User: The target is an Activator of Hsp90 ATPase 1 family protein from Bacteroidota, possibly a single domain: MEKKTGLTKNEGWQFGIRKTVPVKADIVWDFLFSEEGTALWLKDADREFSTFSTSSHIRTKWKLKKWTNEATLQMRIISNIGKSTIAFHIDQLLNEDQRAETQQYWSEILNEIIMNLNKI

The starting minibinder has 88 residues: DPEEDEAGEIGEPTFFAEAAVNELALAARRNPALTEAQIRARYRGLERQFRAKFAGEEGSEDYRQGMRALRSSFRRLLAMHRLRLAAQ

Here is the predicted structure of the unmutated complex.
């Protein structure tokens, strides 16, 4: 029996990261889809979303320029009492090297998102 | 569980668990007629879905973290629901 820590049967290598902030989901969404926000986290993503649920969830394709394949990006906002959790999940990565690049990329972007939200 | 509020890397079971309970939380906010018993019944369904989706991975730390995330997210959902009822 094959055990898949961090993998699914059909999704290949994957990476996820999240952070909770004391900001309501609608406000997080408004920043993420502002001109400043989209320039930050969607710069390497396909803007033709396969899933788009306002204040909640998007799914699209994402890749770094040097990659020959596309990965799947999900972003979710999870609402709690007086706070929200911003989560990014990337799957369909080819190998461990792509996962490492993904980890660095999205860790930096999430940090920048948090810095911007702290200004509100 | 204080770990659910921290920044950090998460595995797929945790991502799934938090998303699934969030959908239930949204449904409960949109339908004030849902009772706590009905919410708990839906949560038991989410546990079954989690176990089915990650079958064979029960020994992994990612699975254990995901199950903890499912329970802690549901605990927060119930706390929120009870606060809304108390405010009526």
């Amino acid at each position: 029996m094959e055990k898949k820590t961090g993998l699914t049967k059909n999704e290949g290598w994957q990476f996820g990261i999240r952070k909770t902030v004391p900001v309501k989901a609608d406000i997080v969404w408004d920043f993420l889809f502002s001109e400043e926000g989209t320039a930050l986290w969607l710069k390497d993503a396909d803007r033709e979303f396969s899933t788009f649920s306002t204040s909640s969830h998007i799914r699209t394709k994402w890749k770094l320029k040097k990659w020959t394949n596309e990965a799947t990006l999900q972003m979710r906002i999870i609402s709690n009492i007086g706070k929200s959790t911003i989560a990014f999940h990337i799957d369909q990565l080819l190998n461990e090297d792509q996962r490492a690049e993904t980890q660095q990329y999205w860790s930096e972007i999430l940090n920048e998102i948090i810095m911007n939200l702290n200004k509100i | 569980d204080p770990e659910e509020d921290e920044a950090g890397e998460i595995g797929e079971p945790t991502f799934f668990a938090e998303a699934a309970v969030n959908e239930l939380a949204l449904a409960a906010r949109r339908n004030p007629a849902l009772t706590e018993a009905q919410i708990r019944a839906r949560y038991r369904g989410l546990e079954r879905q989690f176990r089915a989706k990650f079958a064979g991975e029960e020994g992994s730390e990612d699975y254990r973290q995901g199950m903890r995330a499912l329970r802690s997210s549901f605990r927060r959902l119930l706390a929120m629901h009870r606060l809304r009822l108390a405010a009526q």

Where do they meet?

Expert: Along the target's strands. A binder loop pairs its backbone with target Gly16 and Arg18, helix 2 lies across target Arg76, Ile78, Ala87 and His89, and helix 4 reaches target Ile81. All structures and outcomes here are computed predictions, untested by experiment. Each round is compared with the reference, the best design so far.

User: What about glutamate 3 to aspartate with alanine 7 to aspartate?

Expert: Predicted affinity increases, and both edits are kept. Position 3, previously without a steady partner, forms a salt bridge with target Lys83. In the loop, Ala7 only rests against target Lys19; Asp7 adds salt bridges to target Arg18 and Lys19 and hydrogen bonds to Thr20. Short acids seem to suit this basic patch.

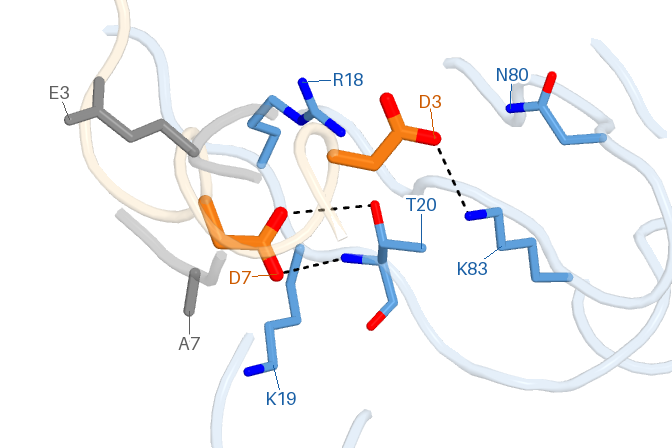
Alanine 7 and glutamate 3 to aspartate near target Arg18, Lys19 and Lys83, with old side chains gray, new ones orange and target residues blue. In every panel, a dashed line is a polar contact in that particular model; the discussion ignores those that don't recur across predictions.

User: Glycine 8 to lysine with glutamate 9 to alanine?

Expert: Predicted affinity decreases sharply, and the binder cannot be placed reliably. Alanine cannot keep Glu9's salt bridge to target Arg99, and lysine brings positive charge where Gly8 bonds to target Arg18. Either could be responsible.

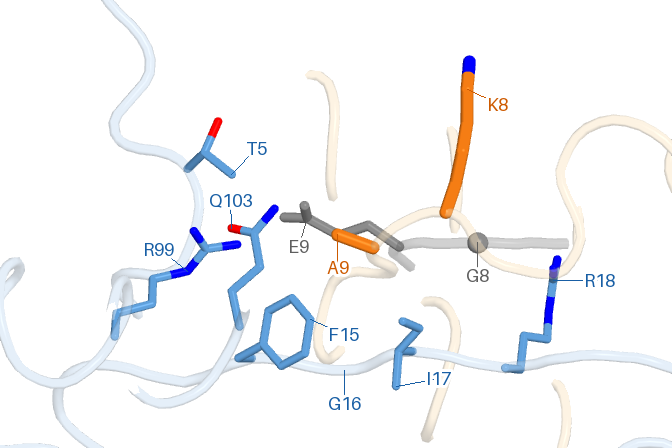
Glycine 8 to lysine and glutamate 9 to alanine, with target Arg18 and Arg99.

User: Glutamate 6 to glutamine with asparagine 22 to tyrosine?

Expert: This pair increases predicted affinity and joins the reference. Glu6 only grazes target Arg18, whereas Gln6 makes a backbone hydrogen bond with it. Tyr22 keeps asparagine's contact with target Ile78 and reaches farther, bonding to target Ser79's backbone. Either new bond may help.

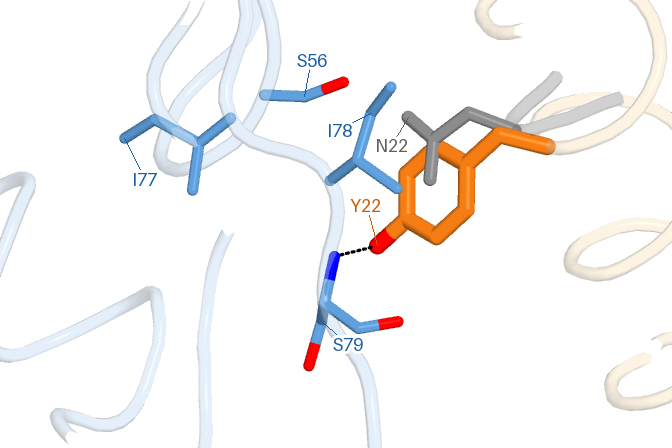
Asparagine 22 to tyrosine, beside target Ile78 and Ser79.

User: Glutamate 18 to tryptophan with tyrosine 22 to threonine?

Expert: There is a large decrease in predicted affinity. Position 18 trades its salt bridge with target Arg18 for packing against target Arg18, Ile78 and Ala87. Thr22 loses tyrosine's contacts with target Ile78 and Ser79. Tryptophan may be too bulky, or threonine too short.

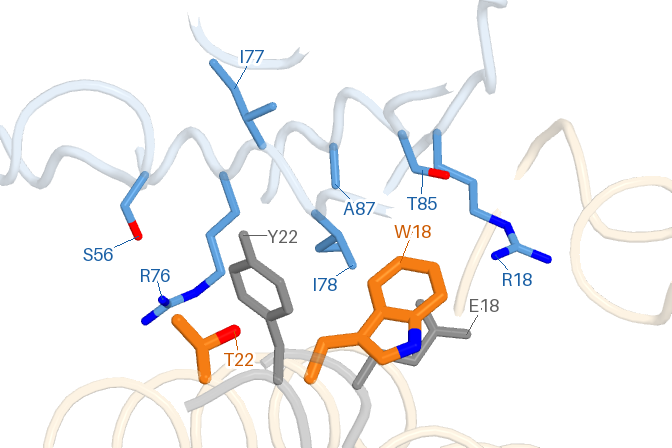
Glutamate 18 to tryptophan and tyrosine 22 to threonine, around target Arg18 and Ile78.

User: Aspartate 7 to glutamine with glycine 8 to tyrosine?

Expert: Predicted affinity decreases. Gln7 lies against target Ile17, Lys19 and Leu110 but lacks aspartate's bond to the Thr20 backbone. Tyr8 keeps the backbone pairing with target Arg18 and adds contact there. The extra packing apparently cannot replace the aspartate.

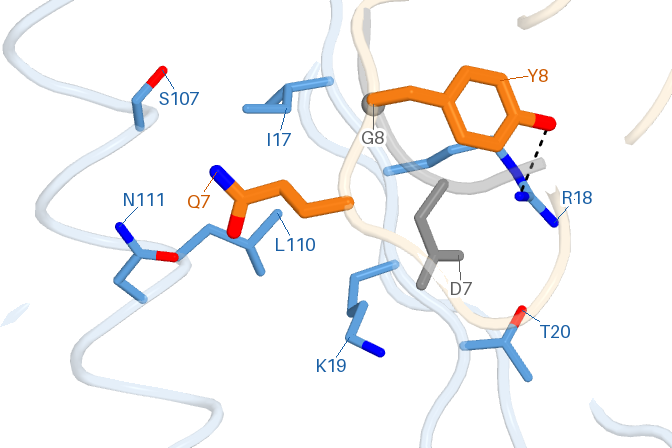
Aspartate 7 to glutamine and glycine 8 to tyrosine, along target Ile17 to Thr20.

User: Glutamate 9 to methionine with phenylalanine 15 to leucine?

Expert: Predicted affinity decreases greatly, leaving no trustworthy pose. Gone are the acid that pairs with target Arg99 and the ring that sits against target Gln74, Arg76, Ala87 and His89. Their effects cannot be separated.

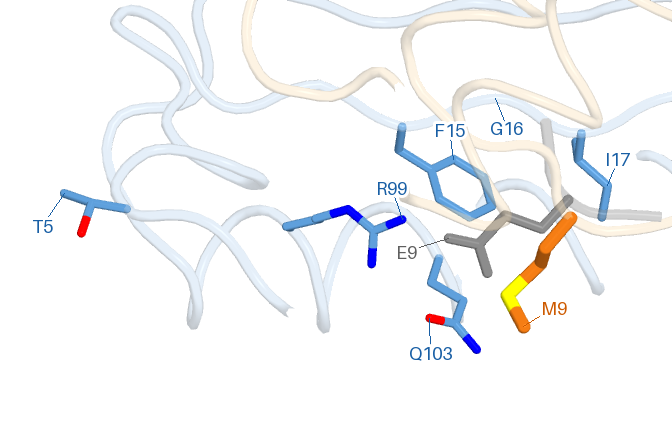
Glutamate 9 to methionine, near target Phe15 and Arg99.

User: Aspartate 7 to threonine with glycine 59 to aspartate?

Expert: The result is a decrease in predicted affinity. Thr7 still touches target Lys19 but loses the charge and the bond to target Thr20. Loop position 59 has no lasting target contact either way, so position 7 is the likelier cause.

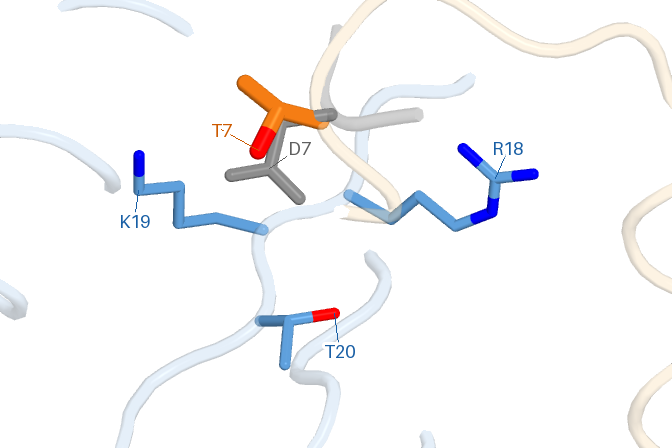
Aspartate 7 to threonine, beside target Lys19 and Thr20.

User: Glutamate 12 to asparagine with glutamate 23 to proline?

Expert: Predicted affinity decreases steeply, and no dependable pose emerges. Glu12 normally touches target Glu11, Gln14 and His89, while Glu23 pairs with target Arg76. Proline removes that charge and probably distorts helix 2, though Asn12 may contribute.

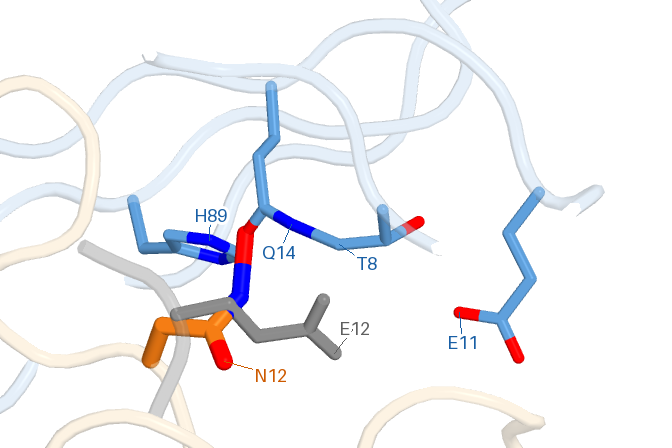
Glutamate 12 to asparagine, near target Glu11, Gln14 and His89.

User: Glutamate 12 to glutamine with alanine 19 to aspartate?

Expert: Together they decrease predicted affinity. Gln12 removes a negative charge near target Glu11 and Asp91, and Asp19 replaces alanine's packing against target Arg76 with a salt bridge. Both look attractive, but binder Ile10 loses target Ile17 and binder Tyr22 stops packing against target Ser79, suggesting a poorer overall fit.

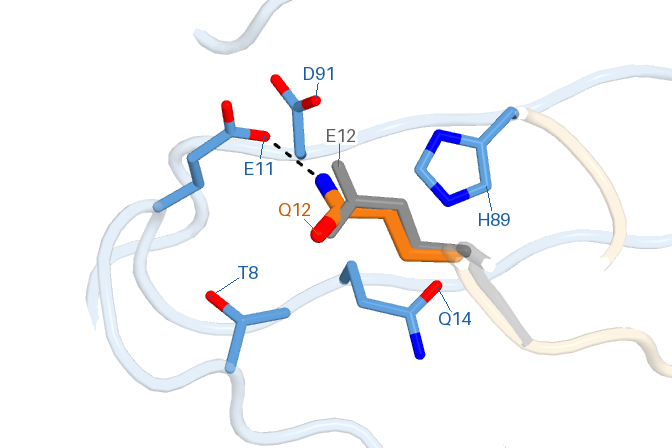
Glutamate 12 to glutamine, among target Thr8, Glu11, Gln14 and Asp91.

User: Aspartate 7 to alanine with glycine 8 to leucine?

Expert: Predicted affinity is about unchanged, so the reference stays. Position 7 gives up target Lys19 and Thr20 for Ile17. Leu8 keeps the backbone bond to target Arg18 and also leans against it, perhaps offsetting the lost aspartate.

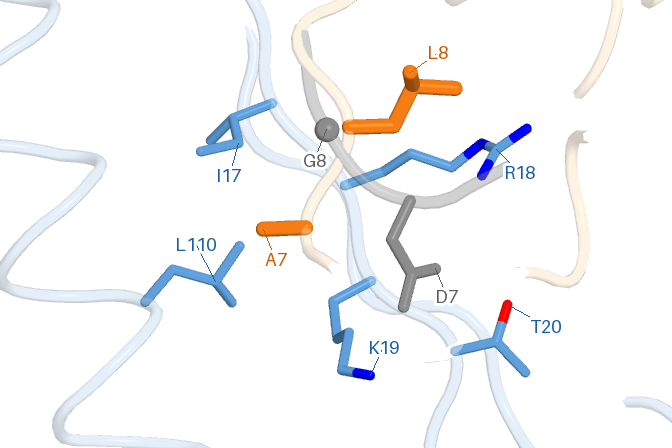
Aspartate 7 to alanine and glycine 8 to leucine, beside target Ile17 and Arg18.

User: Glutamine 6 to glutamate with glycine 8 to glutamate?

Expert: Predicted affinity holds roughly level, and neither edit is kept. Glu6 gains a salt bridge to target Arg18, and Glu8 one to target Lys19. However, binder Asp7 lets go of target Lys19 and Thr20, so the acids may be competing for one patch.

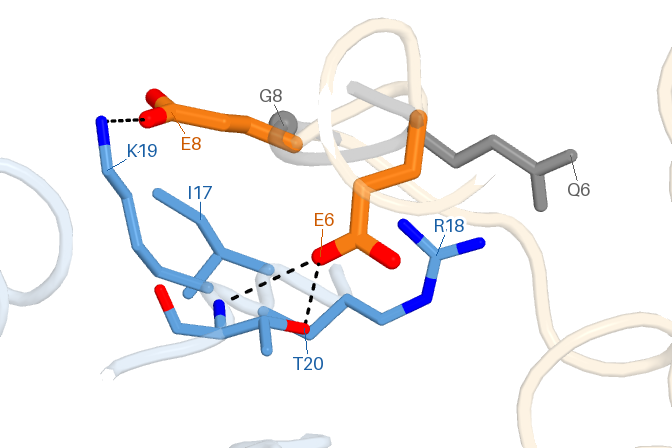
Glutamine 6 and glycine 8 to glutamate, with target Arg18, Lys19 and Thr20.

User: Aspartate 7 to tryptophan with isoleucine 10 to tyrosine?

Expert: A large decrease in predicted affinity follows. Trp7 leaves target Lys19 and Thr20 for the surface around Ile17 and Leu110. Tyr10 keeps isoleucine's contacts and extends to target Ala87 and His89, while binder Phe15 loses Ala87. The tyrosine may be crowding that ring.

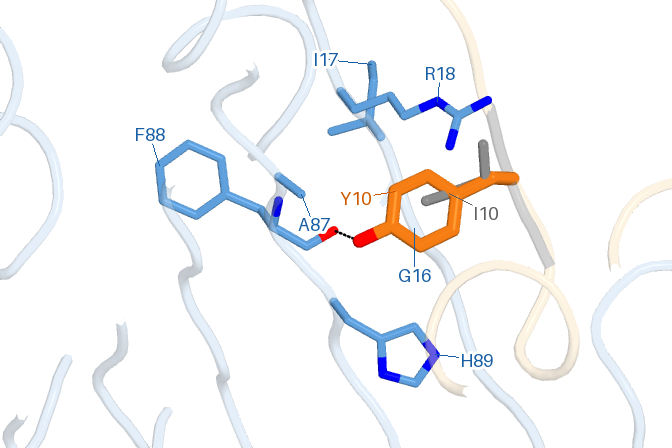
Isoleucine 10 to tyrosine, near target Gly16, Ala87 and His89.

User: Isoleucine 10 to glutamate with phenylalanine 15 to asparagine?

Expert: Predicted affinity decreases sharply, and the binder shifts. Glu10 forms a salt bridge with target Arg18 but loses isoleucine's packing there and at Ile17. Asn15 hydrogen-bonds to target Arg76 and His89 but covers less than the ring. Polar bonds seem a poor substitute for this hydrophobic pair.

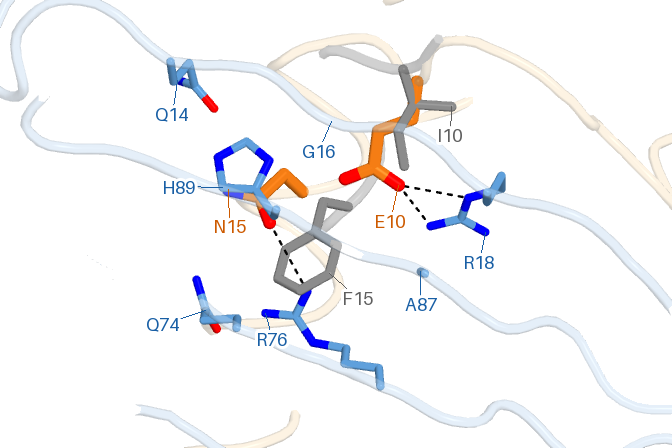
Isoleucine 10 to glutamate and phenylalanine 15 to asparagine, with target Arg18, Arg76 and His89.

User: Aspartate 7 to asparagine with aspartate 62 to alanine?

Expert: Predicted affinity decreases. The contacts do not explain it: Asn7 retains target Lys19 and Thr20, and position 62, in helix 4, has no steady partner on the target. Losing negative charge may matter.

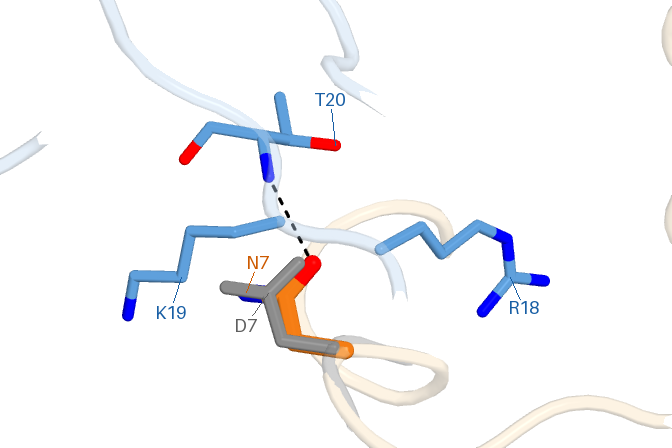
Aspartate 7 to asparagine, beside target Lys19 and Thr20.

User: Phenylalanine 15 to aspartate with arginine 64 to glutamate?

Expert: The decrease in predicted affinity is large, and the pose becomes uncertain. Arg64, in helix 4, makes no steady target contact, so suspicion falls on replacing the ring against target Ala87 and His89 with a small acid, which is costly to bury.

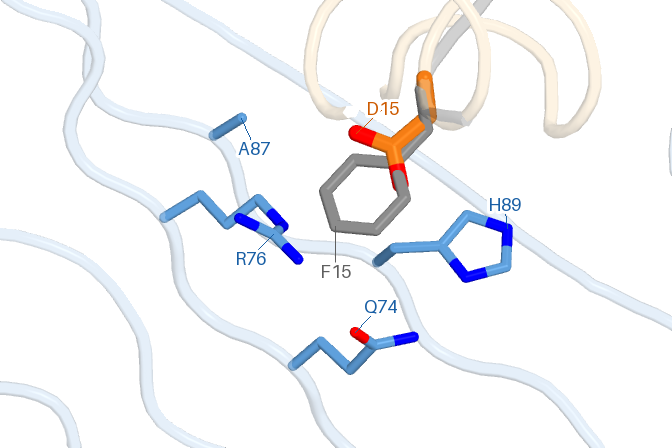
Phenylalanine 15 to aspartate, overlaid on the reference pose, with target Gln74, Arg76, Ala87 and His89.

User: Glutamine 6 to glutamate with glutamate 18 to leucine?

Expert: Predicted affinity increases, making this the reference. Leu18 exchanges the salt bridge with target Arg18 for hydrophobic contact with target Ile78, while Glu6 adds its own salt bridge to Arg18. The pair plausibly gains packing while keeping that arginine paired.

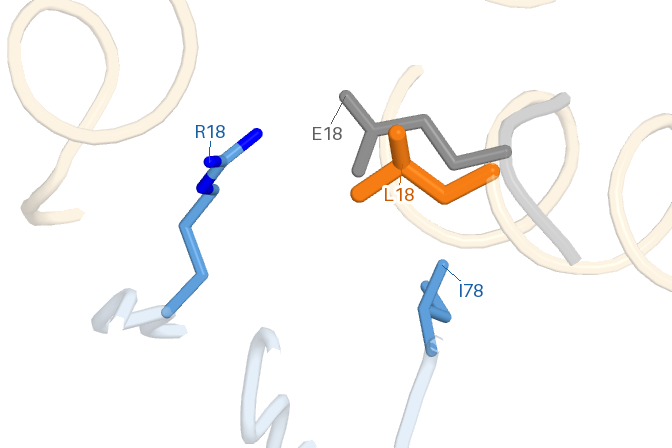
Glutamate 18 to leucine, near target Arg18 and Ile78.

User: Tyrosine 22 to asparagine with the binder's arginine 76 to asparagine?

Expert: These increase predicted affinity, and both are kept. Asn22 gives up target Ser79, retains Ile78 and hydrogen-bonds to target Arg76. In helix 4, Asn76 bonds to target Asn80, which the arginine only brushes, and binder Met80 settles against target Ser79 and Asn80. A closer helix 4 may outweigh binder Glu6 losing its bonds to target Arg18.

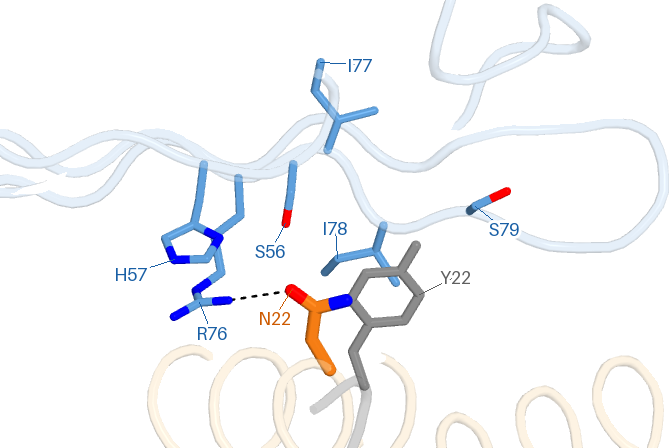
Tyrosine 22 to asparagine, beside target Arg76, Ile78 and Ser79.

User: Which design ranks highest overall?

Expert: This reference, with predicted affinity far above the start and a confidently modelled interface: DPDEDEDGEIGEPTFFALAAVNELALAARRNPALTEAQIRARYRGLERQFRAKFAGEEGSEDYRQGMRALRSSFRNLLAMHRLRLAAQ

It carries Asp3, Asp7, Leu18 and Asn76; positions 6 and 22 are back to their starting residues.

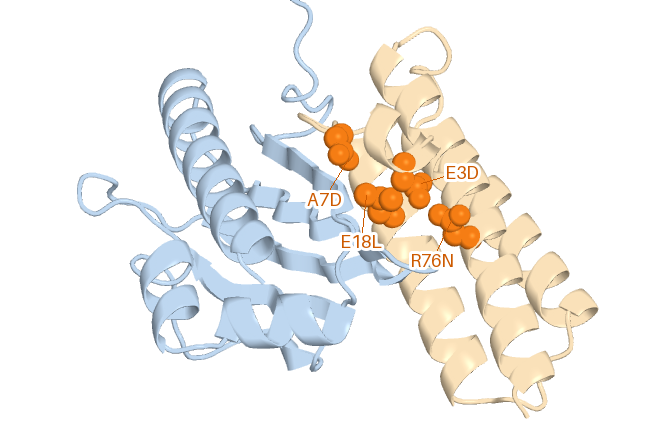
The final complex, target pale blue and binder pale orange, with side chains that differ from the start as orange spheres.

User: What does this target want from a binder?

Expert: The predictions favor a hydrophobic center with acidic edges, although paired edits leave individual contributions uncertain. Binder Gly8 and Ile10 pair their backbones with the target strand, while aliphatic Ile10 and Leu18 and aromatic Phe15 supply the packing. Asp3 and Asp7 meet the patch of target Arg18, Lys19 and Lys83; Glu9 and Glu23 pair with target Arg99 and Arg76. Compact amides at binder positions 22 and 76 add hydrogen bonds, and position 19 seems best left small.

They disfavor designs that remove the ring at 15 or the acid at 9, put a charge or bulky ring at 10, or carry lysine at 8, tryptophan at 18 or proline at 23. Replacing Asp7 usually accompanies lower predicted affinity, and flanking it with acids on both sides brings no clear gain.